# Nanobody replacements against competence protein TfoX

Target, competence protein TfoX from Alphaproteobacteria: MSVRPETRDYILDQLSAAGDVSARRMFGEMGLYCDGKFVGVICNDELFFKQTEQGRAFLPRLGLRPPYPGAHPYLHVTGDVLEDAGRAAELLKITTAALPMPPPRRPSRRKRAIRSEGEPSA

Starting nanobody, numbered sequentially along the chain: QVQLQESGGGLVQPGGSLRLSCAASGSTSGINLMGWYRQAPGKQRELVAAIISGLGIKYADSVKGRFTISRDNAKNTVYLQMNSLKPEDTAVYYCTAADLLTLRYYWGQGTQVTVSS

A model of the two together, with the target as the first chain:
Amino acid sequence: MSVRPETRDYILDQLSAAGDVSARRMFGEMGLYCDGKFVGVICNDELFFKQTEQGRAFLPRLGLRPPYPGAHPYLHVTGDVLEDAGRAAELLKITTAALPMPPPRRPSRRKRAIRSEGEPSA
Amino acid sequence: QVQLQESGGGLVQPGGSLRLSCAASGSTSGINLMGWYRQAPGKQRELVAAIISGLGIKYADSVKGRFTISRDNAKNTVYLQMNSLKPEDTAVYYCTAADLLTLRYYWGQGTQVTVSS
């Protein structure tokens, strides 16, 4: 597992002022969500946000790094930024606002679908 | 919703190759992950490879360098090329598709891959 529960909980606490923030297991990593949008990942106990022009302008000293080999570059939210909960949450607010709204969920028939929520545990 | 049809499994000797295919149909517009999980007898289902829109390609460490995932955008189909197969690759391989915004996962029926002398 690439993310310890303690790290996940700390990150969520530091970001809580940004909105409805949650972390969910996906594809062996931890997906980060804010106000219903996928906004980033937690990988190997490190925090990454999707890059946006607005987020890069807010904290231009943060670099881009793939969260894992083969991934696209994400904004690497370093520990010193995360320790400042106000700044970290503001960066997340800016990032979330710049990302497109998810499509509305439509009602669907489910008579044959049996699905588990989320990724199976590893 | 989303239906997934896998094909390409079978019996192969160690060192051999197989190519799995998975065609997605139905309401696929929100799908941003397509890939493969596998489950060996007595073990939990594990990620093998996935293509994730906006993030990239992810491989399990045990298959890196031997397996290659690819996608035919026109056919809504994902492929898993499996080379240098080992007995420990023996499992049921499941195609998966996911809407990571709603955390809804869809699974195929599974296709058996057996690597044995």

All structures and binding outcomes here are computed predictions, not measurements.

## 1. p.Gly54Lys + p.Leu55Ala

With p.Gly54Lys + p.Leu55Ala in CDR2, the mutant is predicted to bind much more weakly than the starting design, which remains the running best. Originally, the Gly54 backbone hydrogen-bonds to target Tyr74, while Leu55 nestles among target Phe27, Tyr68 and Tyr74 and forms a backbone hydrogen bond with His72. The mutant has no reliable pose. Alanine probably underfills this aromatic patch, though lysine may also contribute.

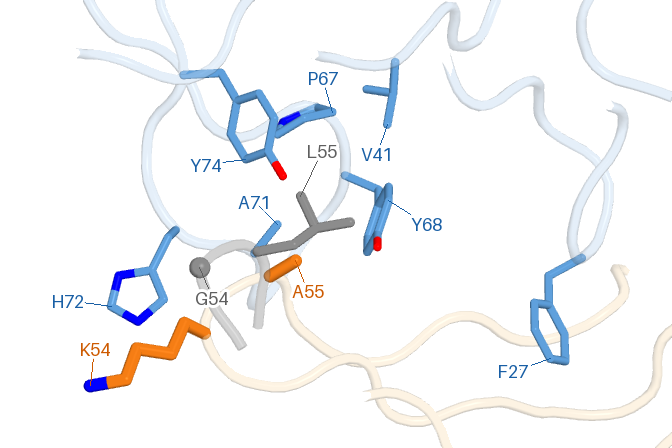
p.Gly54Lys + p.Leu55Ala near target Phe27, Tyr68, His72 and Tyr74, with old side chains gray, new ones orange and target residues blue. In every panel, a dashed line is a polar contact in that particular model; only those that persist from model to model count as bonds in the text.

## 2. p.Lys58Asn + p.Arg104Tyr

Weaker binding is predicted for p.Lys58Asn + p.Arg104Tyr, so neither is kept. In CDR2, Lys58 lies against target Tyr68 and forms a salt bridge with Glu29. Asparagine retains the Tyr68 contact and hydrogen-bonds to Glu29 and the Phe27 backbone, but carries no charge. In CDR3, tyrosine removes Arg104's positive charge from beside target Arg105 and Arg115, and only grazes Arg110 and Arg112. The lost salt bridge may outweigh that relief.

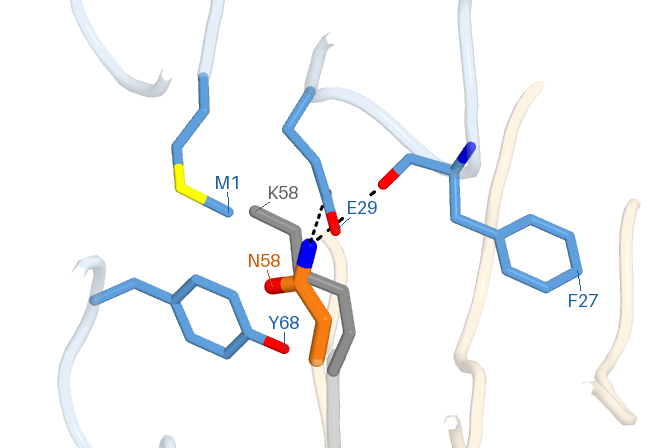
p.Lys58Asn with target Phe27, Glu29 and Tyr68.

## 3. p.Thr102Asn

The CDR3 replacement p.Thr102Asn leaves predicted binding about the same, and the running best stands. Threonine has no persistent target contact, and the similarly polar asparagine merely brushes target Arg105. Binder Tyr37 and Ala50 gain contact with target Phe27, and Leu55 with Met26, without evident benefit.

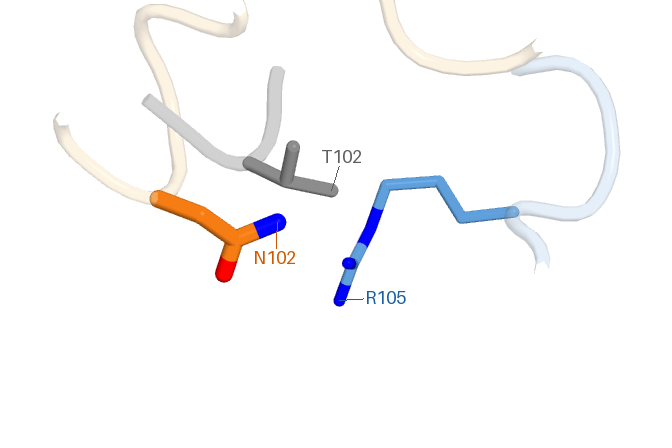
p.Thr102Asn with target Arg105.

## 4. p.Leu55Ser + p.Leu100Glu

The p.Leu55Ser + p.Leu100Glu mutant is predicted to bind far more weakly and is discarded. No dependable pose emerges. Leu55 in CDR2 had filled the target's aromatic patch, while Leu100 in CDR3 had covered target Met26 and Phe27, its backbone hydrogen-bonding to Tyr33. A small hydroxyl and a carboxylate seem poor substitutes on such nonpolar surfaces, although their effects cannot be separated.

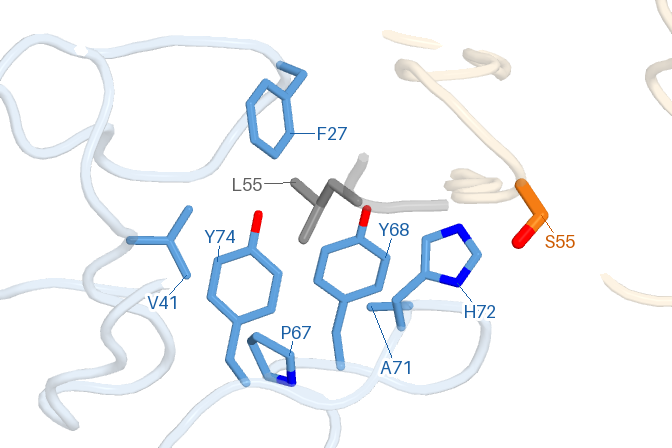
p.Leu55Ser laid onto the earlier design's pose, with target Phe27, Val41, Tyr68 and Tyr74.

## 5. p.Gly54Asp

With p.Gly54Asp alone, the nanobody is predicted to bind more tightly, and this mutant becomes the running best. The CDR2 backbone keeps its hydrogen bond to target Tyr74, and the new side chain rests against target Lys50 and forms a salt bridge with it. The gain probably comes from this added charge pair. In hindsight, the lysine in mutant 1 may have faced repulsion from Lys50.

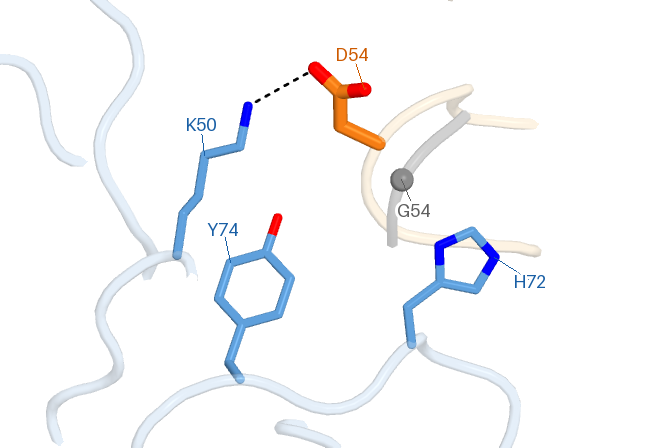
p.Gly54Asp with target Lys50, His72 and Tyr74.

## 6. p.Gly30Asp + p.Ala50Gly

Adding p.Gly30Asp + p.Ala50Gly gives tighter predicted binding, and both replacements join Asp54 in the running best. In CDR1, Gly30 has no lasting target contact, whereas aspartate forms a salt bridge with target Arg105. In CDR2, Ala50 touches target Phe27, which glycine scarcely reaches. Either the new charge pair or extra room for the ring could help.

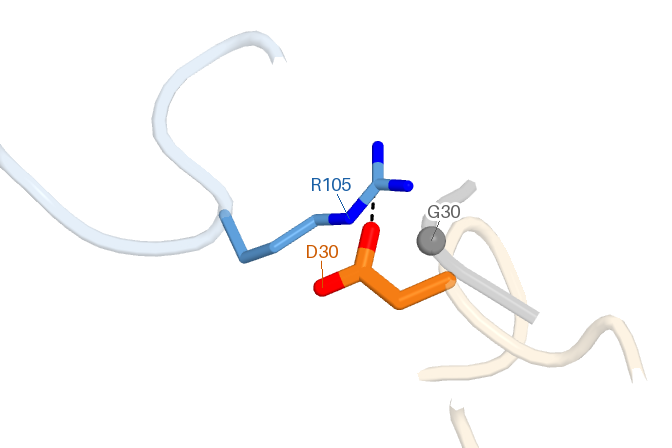
p.Gly30Asp with target Arg105.

## 7. p.Asp30Glu + p.Ile52Pro

Predicted binding is much weaker with p.Asp30Glu + p.Ile52Pro, and the pair is dropped. Glutamate preserves CDR1's salt bridge to target Arg105, and proline, like Ile52, meets target Phe27. Nearby in CDR2, however, Ile57 loses its backbone hydrogen bond to target Gly70, while Gly56 gains one to Tyr68. Binder Leu101 also leaves target Lys37. Proline may distort CDR2, but it is not tested alone.

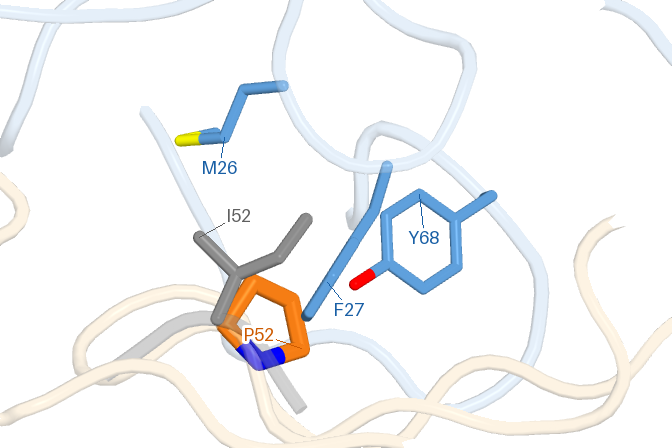
p.Ile52Pro with target Met26, Phe27 and Tyr68.

## 8. p.Leu33Phe + p.Leu100Trp

The mutant carrying p.Leu33Phe + p.Leu100Trp is predicted to bind much more weakly, leaving the running best unchanged. In CDR1, phenylalanine contacts target Phe27 as leucine does. In CDR3, tryptophan keeps Leu100's contact with target Phe38 and backbone hydrogen bond to Tyr33, and also reaches Met26, which binder Leu103 now loses. The contacts do not explain so large a drop, though the bigger rings may crowd the site.

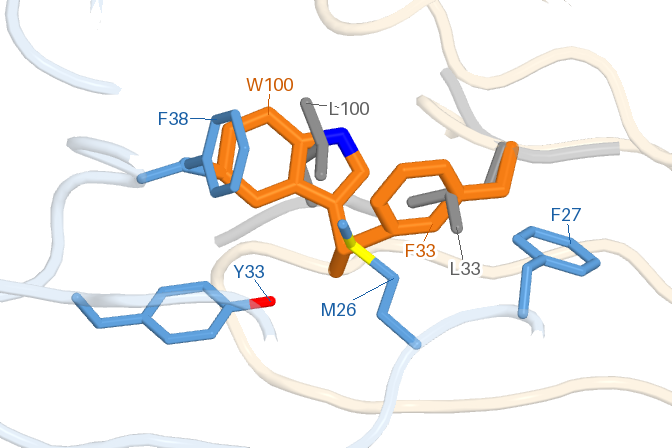
p.Leu33Phe + p.Leu100Trp, with the old binder laid onto the new pose beside target Met26, Phe27, Tyr33 and Phe38.

## 9. p.Asp30Gly + p.Leu101Tyr

For p.Asp30Gly + p.Leu101Tyr, predicted binding is essentially unchanged, so the running best keeps Asp30 and Leu101. Glycine gives up CDR1's salt bridge to target Arg105. In CDR3, tyrosine retains leucine's contacts with target Lys37 and Pro102 and extends to Phe38 and Pro103. The broader packing may offset the lost charge pair, or neither change may matter much.

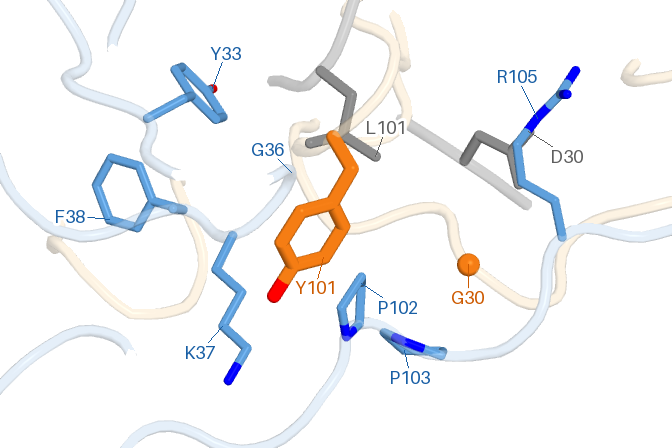
p.Asp30Gly + p.Leu101Tyr with target Lys37, Phe38, Pro102, Pro103 and Arg105.

## 10. p.Gly56Gln

On its own, p.Gly56Gln is predicted to make the nanobody bind far more weakly, and it is not retained. Gly56 in CDR2 only skims target Tyr68, Gly70, Ala71 and His72, yet with glutamine the complex cannot be modelled reliably. There may be no room for a side chain against this target loop, or CDR2 may need a backbone shape that glycine adopts most easily.

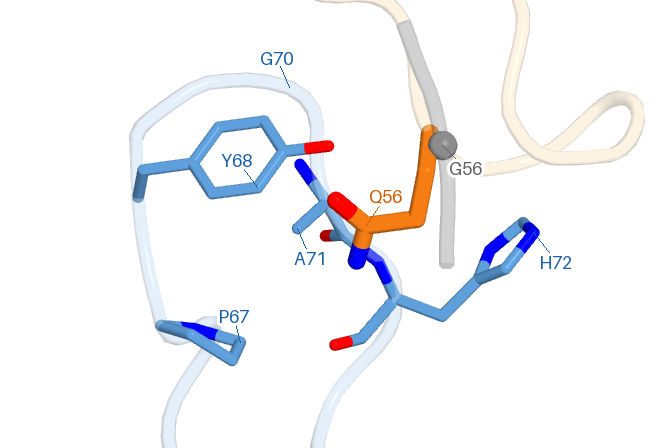
p.Gly56Gln laid onto the earlier design's pose, with target Tyr68, Gly70, Ala71 and His72.

## 11. p.Asp54Ala + p.Gly56Tyr

The CDR2 pair p.Asp54Ala + p.Gly56Tyr is also predicted to bind much more weakly and is set aside. Its pose is uncertain. Asp54 had touched target Phe38, hydrogen-bonded to Tyr74 through its backbone and paired with Lys50, a salt bridge that alanine cannot make. Tyrosine puts a large ring where glycine had skirted the target loop. Mutants 5 and 10 suggest that both replacements could be costly.

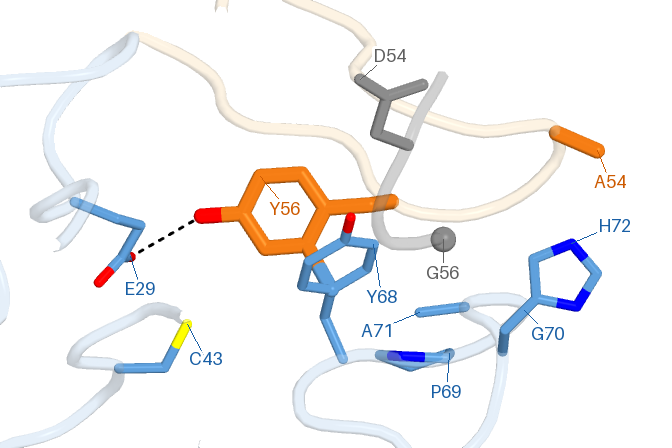
p.Asp54Ala + p.Gly56Tyr with target Tyr68, Pro69, Gly70, Ala71 and His72.

## 12. p.Thr102Asn + p.Arg104Lys

Together, p.Thr102Asn + p.Arg104Lys in CDR3 give a mutant predicted to bind more tightly, the new running best. Position 102 trades the backbone hydrogen bond to target Arg24 that it makes in the previous running best for contact with Arg110. Neither arginine nor lysine at 104 engages the target consistently.

The pose shifts: binder Leu33 and Leu55 reach target Met26, and Lys58 hydrogen-bonds to the Phe27 backbone. Binder Ile57 loses its bond to target Gly70, and Leu100 loses its bond to Tyr33 and its contact with Phe38. The gain may lie in this reseating. Asn102 alone made little difference in mutant 3, so Lys104 or the intervening replacements may matter.

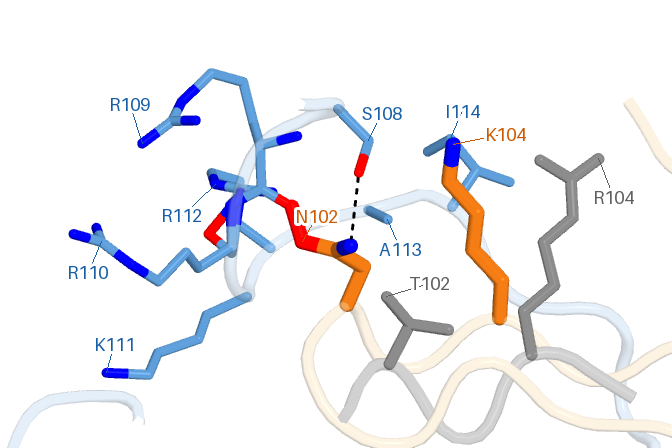
p.Thr102Asn + p.Arg104Lys with target Ser108 through Ile114, including Arg110.

## 13. p.Gly35Tyr + p.Leu103Glu

Much weaker binding is predicted for p.Gly35Tyr + p.Leu103Glu, and neither goes forward. In CDR1, tyrosine presses against target Phe27, which glycine hardly contacts. In CDR3, glutamate lies along target Arg24 as leucine does, without forming a salt bridge. The pose moves, and binder Asn32 gains a hydrogen bond to target Tyr33. However, Leu55 loses target Met26, and both Lys58 and Thr96 lose their hold on Phe27. The tyrosine may occupy space that Phe27 needs.

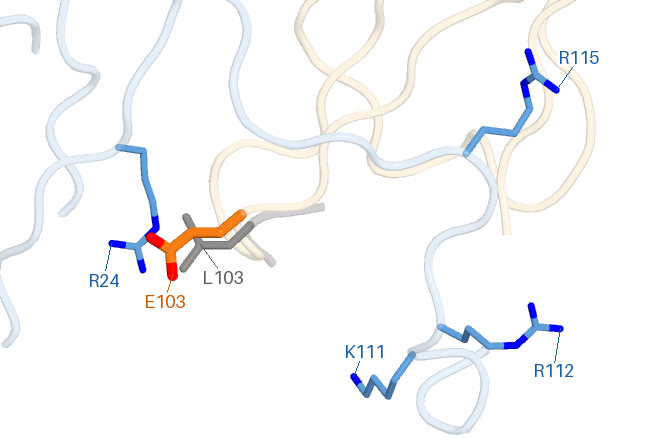
p.Leu103Glu with target Arg24, Lys111, Arg112 and Arg115.

## 14. p.Gly35Phe + p.Leu101Trp

With p.Gly35Phe + p.Leu101Trp, the nanobody is predicted to bind far more weakly, so the running best holds. No trustworthy pose is found. Gly35 in CDR1 had sat at the edge of target Phe27, and Leu101 in CDR3 against target Tyr33 and Gly36. An aromatic at 101 appeared tolerable in mutant 9, while both rings tried at 35 accompany large losses. That points toward crowding at 35, without clearing tryptophan.

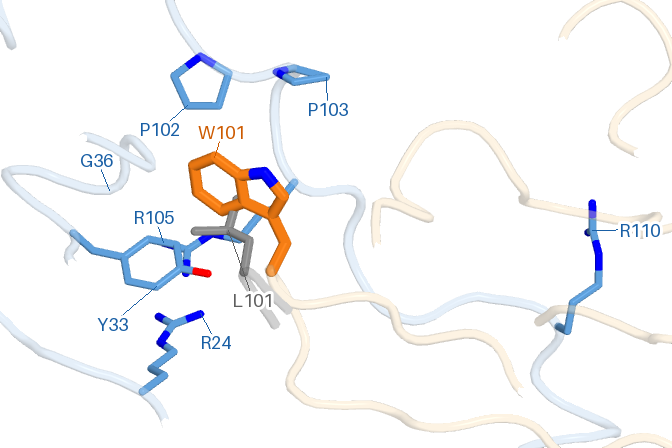
p.Leu101Trp with target Arg24, Tyr33, Gly36 and Pro102.

## 15. p.Gly50Ala + p.Asn102Asp

The p.Gly50Ala + p.Asn102Asp mutant is predicted to bind more weakly and is not kept. Alanine restores firmer CDR2 contact with target Phe27. In CDR3, aspartate exchanges asparagine's contact with target Arg110 for a backbone hydrogen bond to Arg24, gaining no salt bridge. Binder Leu103 reaches target Tyr33 and Tyr105 reaches Phe27, but Leu55 loses Met26, Lys58 its bond to Phe27, and Leu100 its bond to Arg24. Partly undoing the arrangement of mutant 12 may explain the decline.

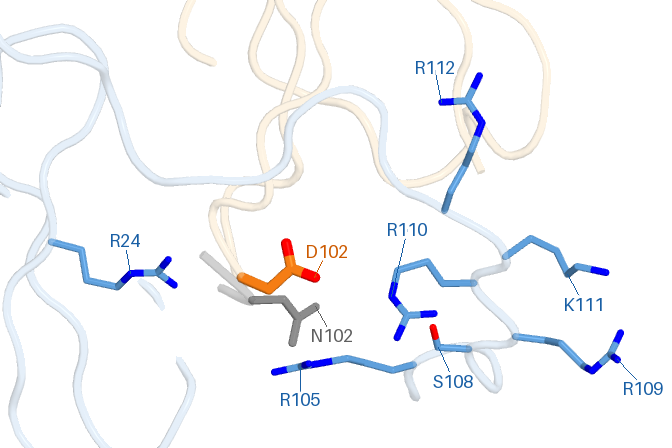
p.Asn102Asp with target Arg24, Arg105 and Arg110.

## 16. p.Leu101Val + p.Asn102Trp

In CDR3, p.Leu101Val + p.Asn102Trp leads to weaker predicted binding, and the pair is dropped. Valine contacts target Pro102 in place of leucine's Tyr33 and Gly36. Tryptophan leaves target Arg110 for Arg105, and its backbone hydrogen-bonds to Arg24. Binder Leu100 and Leu103 gain contacts with target Tyr33, and Tyr105 with Phe27. Meanwhile, Leu55 loses target Met26 and Ala71, and Lys58 again loses its bond to Phe27, suggesting that CDR3 changes can loosen CDR2.

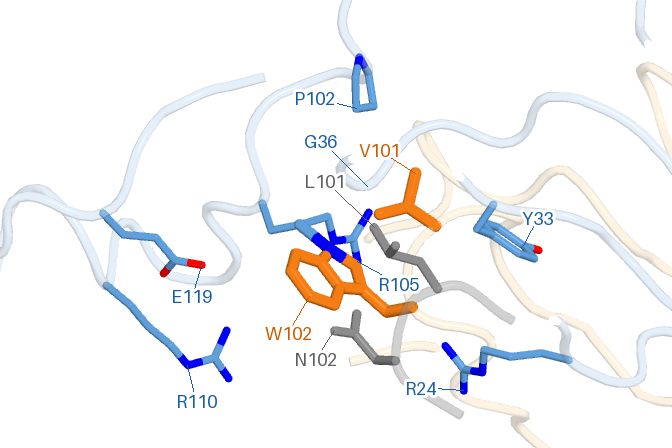
p.Leu101Val + p.Asn102Trp with target Arg24, Tyr33, Gly36, Pro102, Arg105 and Arg110.

## The best design and what TfoX favors

Mutant 12 is the best overall, carrying p.Gly30Asp + p.Ala50Gly + p.Gly54Asp + p.Thr102Asn + p.Arg104Lys. It is predicted to bind much more tightly than the starting nanobody, with a confidently modelled interface.

Final sequence: QVQLQESGGGLVQPGGSLRLSCAASGSTSDINLMGWYRQAPGKQRELVAGIISDLGIKYADSVKGRFTISRDNAKNTVYLQMNSLKPEDTAVYYCTAADLLNLKYYWGQGTQVTVSS

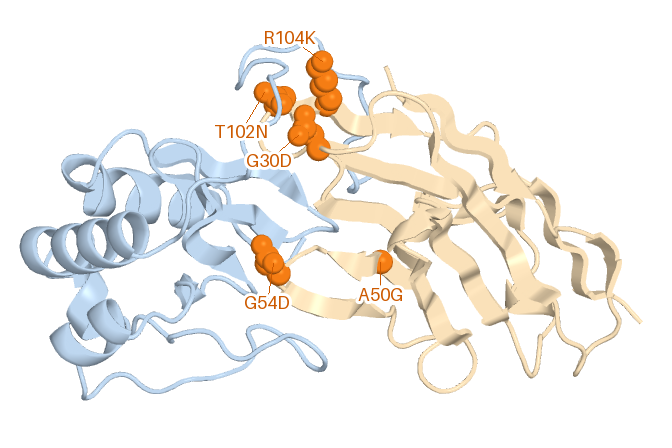
The whole final complex, with the target pale blue, the binder pale orange and side chains that differ from the start as orange spheres.

The predictions favor a hydrophobic cradle for target Met26 and Phe27, built from binder Leu33, Tyr37, Leu47, Ile52 and Thr96. Leu55 extends this surface to target Val41, Pro67, Tyr68, Ala71 and Tyr74, and its backbone bonds to His72. In CDR3, Leu100, Leu101 and Leu103 together cover target Arg24, Met26, Tyr33 and Gly36.

Around that core, they favor complementary charges: Asp54 for target Lys50, the only gain traced to a single replacement, and Lys58 for target Glu29. Asp30, Gly50, Asn102 and Lys104 are supported only in combination, and Asp30's salt bridge is absent from the final model.

The predictions favor keeping glycine at 56, and probably at 35, even though both make little contact. On evidence from paired replacements, they also argue against proline at 52, small residues at 55, bulky rings at 33 and 100, and glutamate at 100 or 103. Fit appears to matter more than added bulk, and an acid near a target arginine does not guarantee a salt bridge.